# Designing a minibinder against an Spx/MgsR family protein

The target was the Spx/MgsR family RNA polymerase-binding regulatory protein of Larsenimonas rhizosphaerae.

Target sequence: MFTFLGLSTCDTCRKARRWLDNAGIDYQVIDVRKDTVSAERRRSLLEQVGPATLINRRSTTWRNLSESERQSLENDQGLDAADHLLESSPSLMKRPILMASDKVVMVGFDATRYQQLINDSGDAPTA

Starting binder: NEEQEYYQMIMDELDDVMIDIYDQKDEIDEAIKKVKKGTKKDLKAAVKIYKKLKKKLKKLKKLAKKNKKLKKQLKDAIKLADDFIKEVKKAIQ

Backbone model:
Amino acid sequence: MFTFLGLSTCDTCRKARRWLDNAGIDYQVIDVRKDTVSAERRRSLLEQVGPATLINRRSTTWRNLSESERQSLENDQGLDAADHLLESSPSLMKRPILMASDKVVMVGFDATRYQQLINDSGDAPTA
Amino acid sequence: NEEQEYYQMIMDELDDVMIDIYDQKDEIDEAIKKVKKGTKKDLKAAVKIYKKLKKKLKKLKKLAKKNKKLKKQLKDAIKLADDFIKEVKKAIQ
């Protein structure tokens, strides 16, 4: 069972879901704005991926942060700061995120990497 | 309040578009790095994607009404999309 964290309005998320649907992969969807991402899940994501990878510095919200706020996220020891920031600004979280059970298996979307993930996991598409 | 929620929704969509712009840039940079015969088709498709994202940004800019800071951020995002379109068109040549 895969869990997909994303946004319905995100083009990259739609591309990823279309790929998963075409591959016959079952997954549960969590909309990071409409559904509640628990504090436990957010912390687990930060621990598995790290603040530098999980926080999307390409957003306008990131660019609006103060210099001290951005510097607090320089390394993985900034987990508390990243947790607080993602709680107040969920749009900073990279999307989509694909999880197998509670383990992050992909951040972002890349069809080649998604295919490699499915090949390595032994969850071959139904033919 | 309702006004703050309205502009926050526009900001959330701006953040989504900015992320999509850079994700597409990553795909293009990888395609150029490989220097493959199919790259021109991928680059032309990328221009179409950037034009769609730019249309979304122009619509959001109209919806931002009199919010000058948000309109400036949307204007800057439109310029970024235009700059990437120019870069992709150079790579096609």

All structures and binding outcomes below were computed rather than measured.

## Round 1: Ile19Leu and Leu53Asn

According to the model, Ile19Leu with Leu53Asn likely had no effect on binding, and the starting design remained the incumbent. In the binder's first helix, Ile19 had packed against target Asn56 and Arg95, whereas leucine kept only the Arg95 contact. Position 53, in the second helix, grazed target Asp11 with either side chain. New contacts from binder Asp20 to the target Thr12 backbone and from binder Lys52 to target Asp11 may have offset the lost packing.

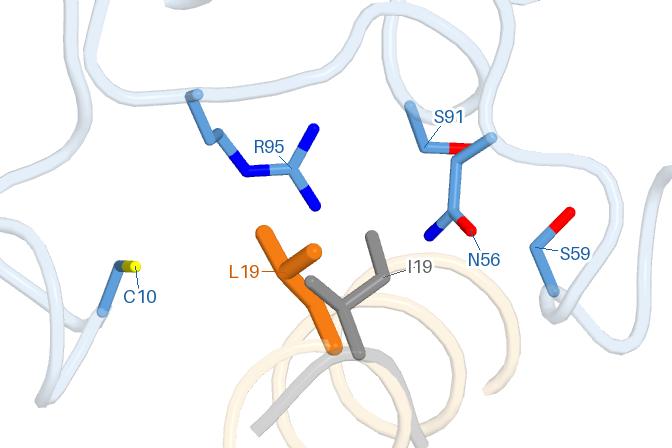
Ile19Leu near target Asn56 and Arg95, with the old side chain gray, the new one orange and target residues blue. Here and below, any dashes link polar atoms that lie close in one sampled model; the text follows the consensus of the predictions, so the two can differ.

## Round 2: Leu14Asn

As a result of Leu14Asn, predicted affinity decreased, and the edit was discarded. Leu14, in the first helix, had packed against target Thr60, and the variant had no reliable pose. A small polar amide was probably a poor substitute for that hydrophobic surface.

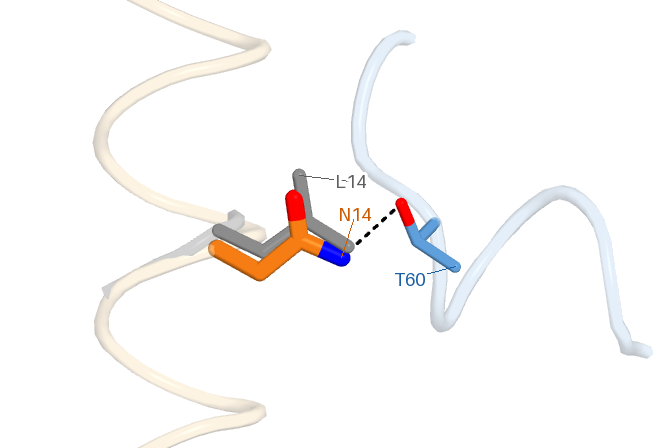
Leu14Asn beside target Thr60.

## Round 3: Asp16Asn

For predicted binding, Asp16Asn was inconsequential, so the incumbent stood. Binder Asp16 had hydrogen-bonded to target Thr9 and met target Arg95 through packing, a backbone hydrogen bond and a salt bridge. Asparagine hydrogen-bonded to both partners, although binder Ile19 lost its packing on Arg95. The charge at position 16 therefore seemed dispensable.

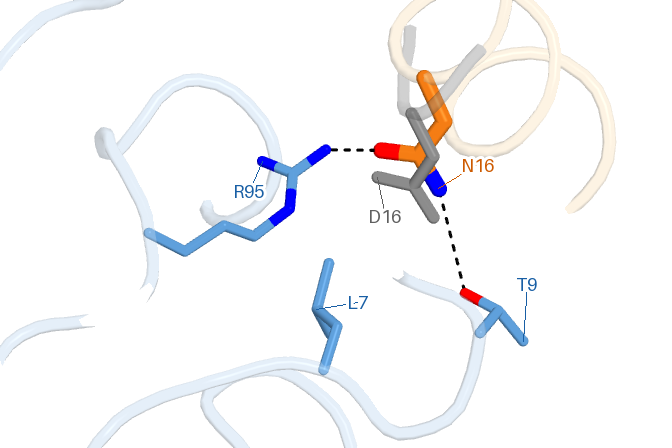
Asp16Asn with target Leu7, Thr9 and Arg95.

## Round 4: Asp15Phe and Gln73Lys

With Asp15Phe and Gln73Lys, modelled binding deteriorated, and neither was kept. Binder Asp15 had rested on target Ser59 and hydrogen-bonded to the backbone of Thr60 and Thr61 and to the Thr61 side chain. Gln73, in the binder's third helix, had packed on target Thr60 and hydrogen-bonded to Asn64. No dependable pose emerged. Phenylalanine could not make the aspartate's hydrogen bonds, but the lysine may also have contributed.

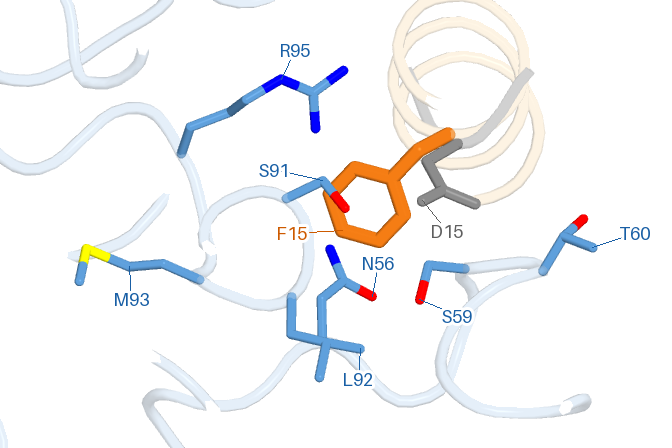
Asp15Phe, with the variant laid onto the earlier pose, near target Ser59, Thr60 and Leu92.

## Round 5: Asp15Glu and Ile19Val

The variant carrying Asp15Glu and Ile19Val was predicted to bind less tightly than the incumbent and was dropped. The model could not place it with confidence. Glutamate preserved the charge but may have reached too far for the hydrogen bonds at target Thr60 and Thr61, while valine offered less surface to target Asn56 and Arg95. Either could have been responsible.

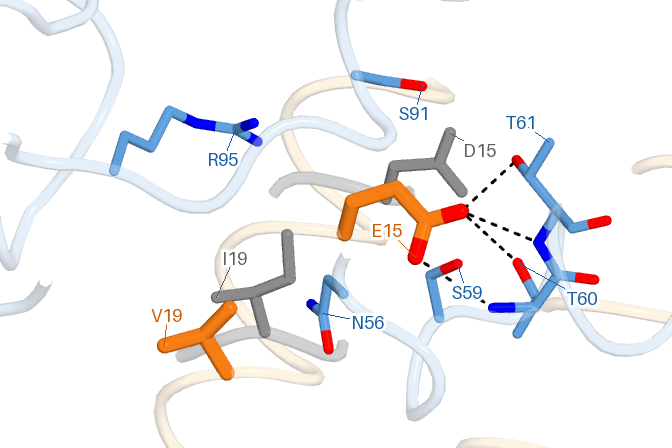
Asp15Glu and Ile19Val among target Asn56, Ser59, Thr60, Thr61 and Arg95.

## Round 6: Met11Gln

From what the model indicated, Met11Gln likely diminished binding, and it was rejected. Binder Met11 had packed against target Thr60, one helical turn from Leu14. Glutamine, similar in length but polar, left the pose uncertain, suggesting that this contact depended on a nonpolar side chain.

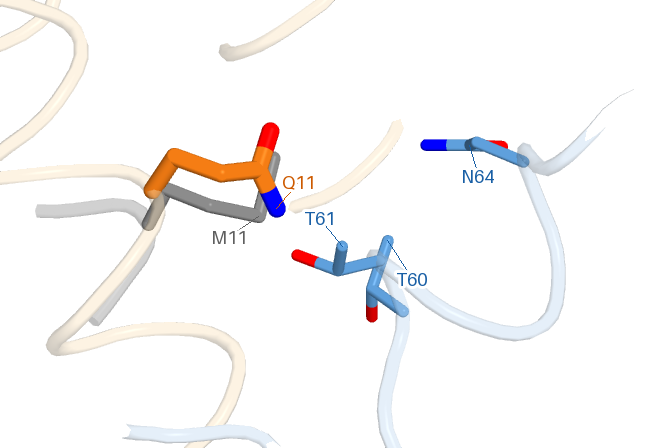
Met11Gln near target Thr60, Thr61 and Asn64.

## Round 7: Asp26Thr

Following Asp26Thr, computed affinity fell, and the incumbent was retained. Asp26, farther along the binder's first helix, had formed a salt bridge with target Arg58, and the variant gave no trustworthy pose. Threonine both removed a negative charge and introduced a branch next to the helix backbone, so the lost salt bridge was not necessarily the cause.

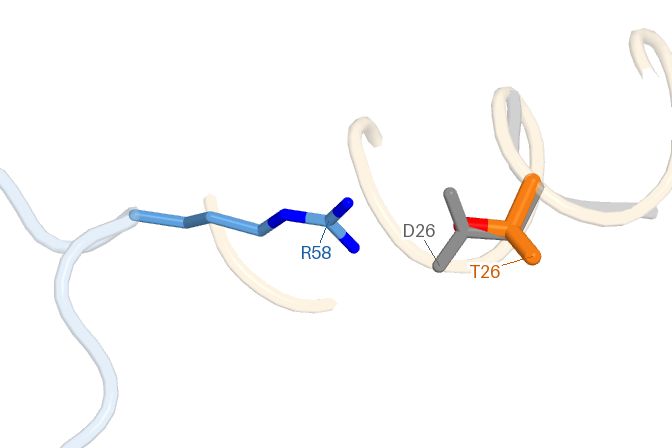
Asp26Thr, with the variant laid onto the earlier pose, beside target Arg58.

## Round 8: Glu30Arg

For binding to the target, Glu30Arg was predicted to make no real difference, and it was not adopted. Neither side chain at this first-helix position made a steady target contact, which probably explained why reversing the charge was tolerated.

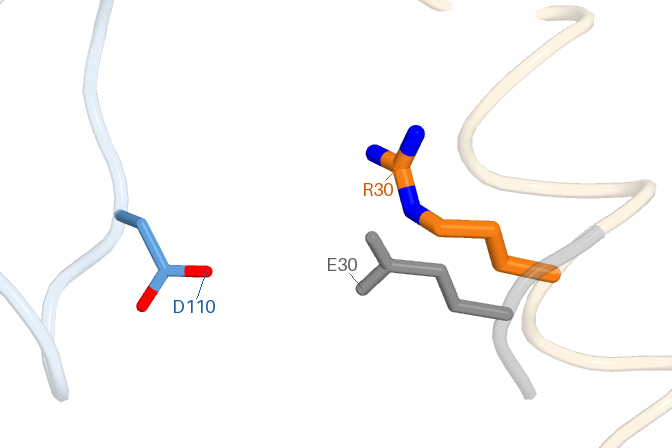
Glu30Arg and target Asp110.

## Round 9: Asp26Glu and Gln73Glu

With Asp26Glu and Gln73Glu, predicted binding held steady, leaving the incumbent in place. Binder Glu26 lost the salt bridge to target Arg58. Glu73 preserved the packing on target Thr60 and the hydrogen bond to Asn64, and binder Asp15 gained packing on target Thr61. The bridge thus appeared expendable, at least in this combination, and its loss alone seemed insufficient to explain round 7.

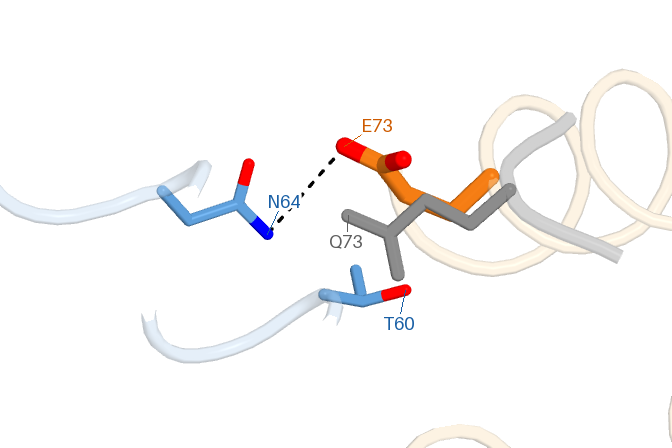
Gln73Glu with target Thr60 and Asn64.

## Round 10: Thr39Asp

The Thr39Asp variant was expected to bind about as tightly as the incumbent and was set aside. Position 39, in the binder's second helix, had no stable contact with the target before or after the edit, so the added charge presumably had little to act on.

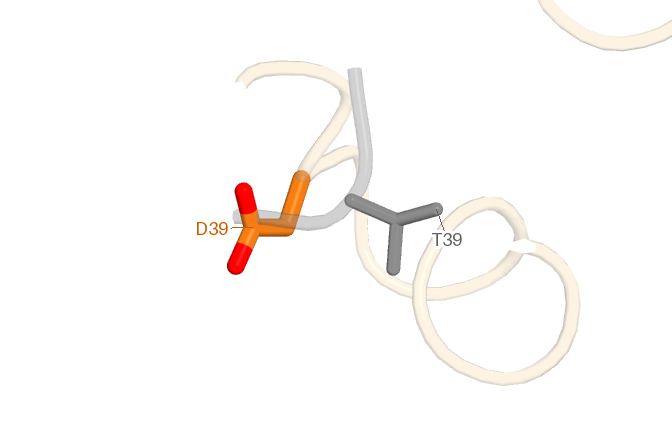
Thr39Asp, with the old binder laid onto the new pose and no target residue close enough to draw.

## Round 11: Leu14Phe and Leu53Val

In the model's estimate, Leu14Phe with Leu53Val likely weakened binding, and both were abandoned. Binder Leu14 had packed on target Thr60, while Leu53 had only brushed target Asp11. The variant lacked a convincing pose. The aromatic ring may have been too bulky at position 14, although an effect of the valine could not be excluded.

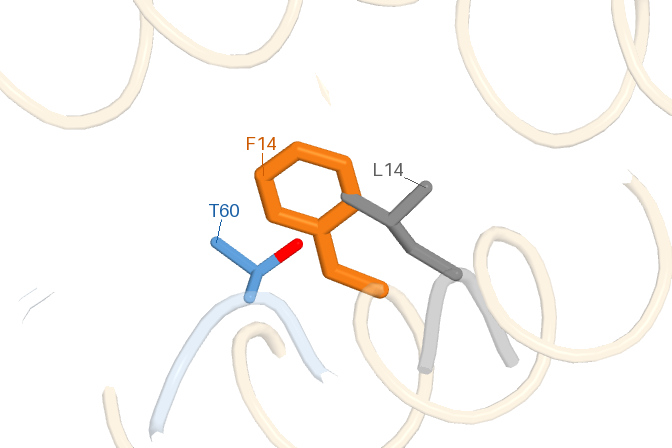
Leu14Phe beside target Thr60.

## Round 12: Leu14Ile

As a consequence of Leu14Ile, predicted affinity declined, and leucine was kept. Isoleucine matched leucine in size and hydrophobicity, yet no reliable pose was found. Together with the asparagine and phenylalanine variants, this suggested that leucine's particular shape mattered, whether against target Thr60 or within the binder's own helices.

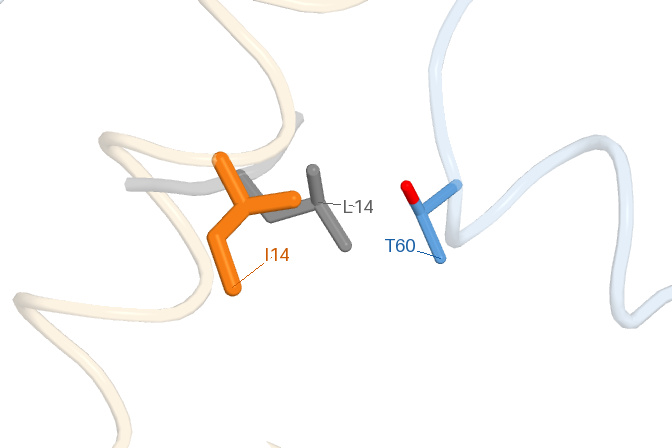
Leu14Ile beside target Thr60.

## Round 13: Asp15Gln

For modelled binding, Asp15Gln was harmful, and it was not carried forward. This edit isolated binder position 15 and again left the pose unresolved. Glutamine could still form hydrogen bonds, but it was longer and neutral. All three replacements were consistent with a need for a short carboxylate at the start of the target helix bearing Thr60 and Thr61, where exposed backbone amides would favor a negative charge.

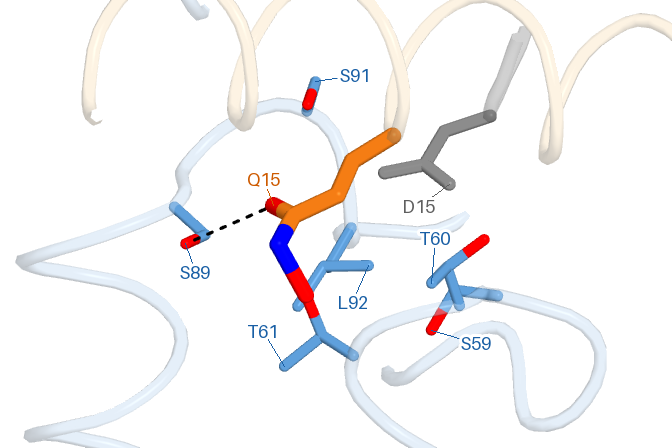
Asp15Gln near target Ser59, Thr60, Thr61 and Ser91.

## Round 14: Asp20Asn

With Asp20Asn, predicted binding improved greatly, and the variant became the incumbent. Binder Asp20 had hydrogen-bonded to target Thr12 and formed a salt bridge with Arg95, but it also lay close to the like charge of target Asp11. Asn20 only grazed Asp11 and Thr12, so relief of that repulsion was the likeliest explanation.

Neighboring contacts also rearranged. Binder Gln8 gained packing on target Arg33, and binder Asp12 moved its packing from Arg33 to target Leu7 and Thr9. Binder Asp16 lost its hydrogen bond to Thr9 and its salt bridge with Arg95.

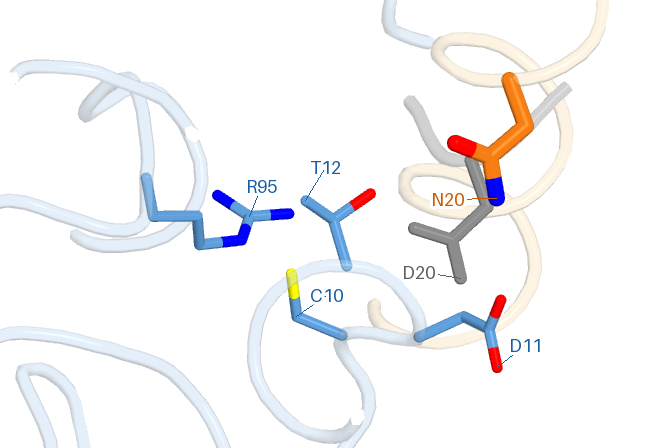
Asp20Asn with target Cys10, Asp11, Thr12 and Arg95.

## Round 15: Lys56Arg

The Lys56Arg variant was predicted to bind more tightly than the incumbent and replaced it, retaining Asn20. In the binder's second helix, Lys56 had sat near the like charge of target Arg14. Arginine instead packed on target Thr9, although it approached another positive residue, Arg33.

The pose shifted as well. Binder Gln8 left Arg33 to hydrogen-bond with target Ser89 and the Ser88 backbone, while binder Asp12 exchanged packing on Leu7 and Thr9 for target Pro90. The benefit may have come from this repositioning as much as from the arginine's own contact.

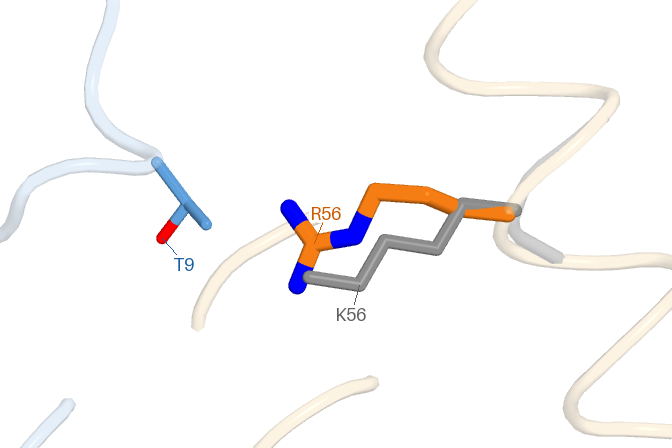
Lys56Arg beside target Thr9, with the old binder laid onto the new pose.

## Round 16: Met18Val and Gln73Asp

By the model's account, Met18Val with Gln73Asp likely enhanced binding, and both were carried forward. Met18, in the binder's first helix, had lightly touched target Arg58 and Thr60, and valine also brushed Ser59. Binder Asp73 kept the packing on target Thr60 and the hydrogen bond to Asn64, while binder Ile49 lost its packing on target Asp11. These small differences did not explain the gain, and neither edit was tested alone.

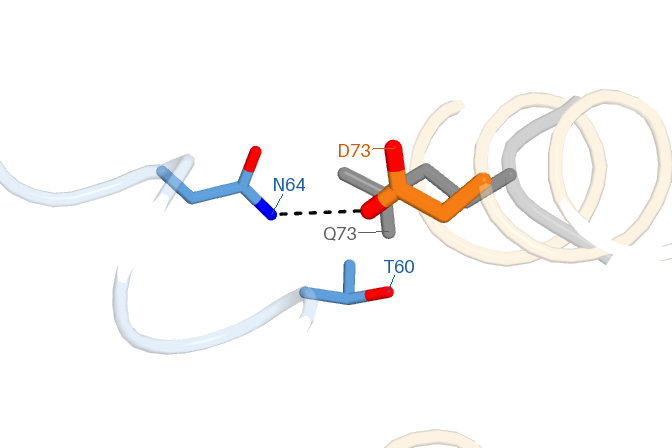
Gln73Asp with target Thr60 and Asn64.

## The final design and what the target favors

The best design combined Met18Val, Asp20Asn, Lys56Arg and Gln73Asp. It was predicted to bind far better than the starting binder, with a confidently modelled interface.

Final binder: NEEQEYYQMIMDELDDVVINIYDQKDEIDEAIKKVKKGTKKDLKAAVKIYKKLKKRLKKLKKLAKKNKKLKKDLKDAIKLADDFIKEVKKAIQ

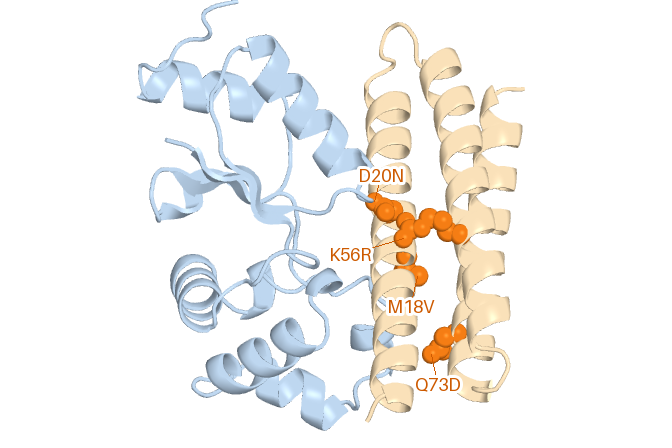
The whole final complex, with the target pale blue, the binder pale orange and side chains that differ from the start as orange spheres.

The predictions favored an interface carried mainly by the binder's first helix and anchored at target Thr60 and Thr61. There they called for nonpolar Met11, leucine specifically at position 14, and the short carboxylate of Asp15. Position 73 supported this patch from the third helix, reaching target Asn64 with glutamine, glutamate or aspartate.

Near target Asp11, the predictions favored a neutral amide at binder position 20. In the final model, Asn20 hydrogen-bonded to target Arg95 and the backbone of Thr9 and Asp11, while binder Arg56 packed on Thr9 and Ile19 on target Asn56, Ser59 and Arg95. Binder Gln8 and Asp12 made polar contacts with the target stretch from Ser88 to Ser91. Binder Asp12, Asp16 and Glu27 paired with target Arg33, Arg95 and Lys15, respectively, and Asp23 and Asp26 with Arg58, although the bridges from positions 16 and 26 had seemed dispensable in earlier rounds.

The predictions argued against a polar residue at binder position 11, a different shape at 14, a longer side chain at 15, threonine at 26 and, above all the opportunities for improvement, a negative charge at 20 facing target Asp11.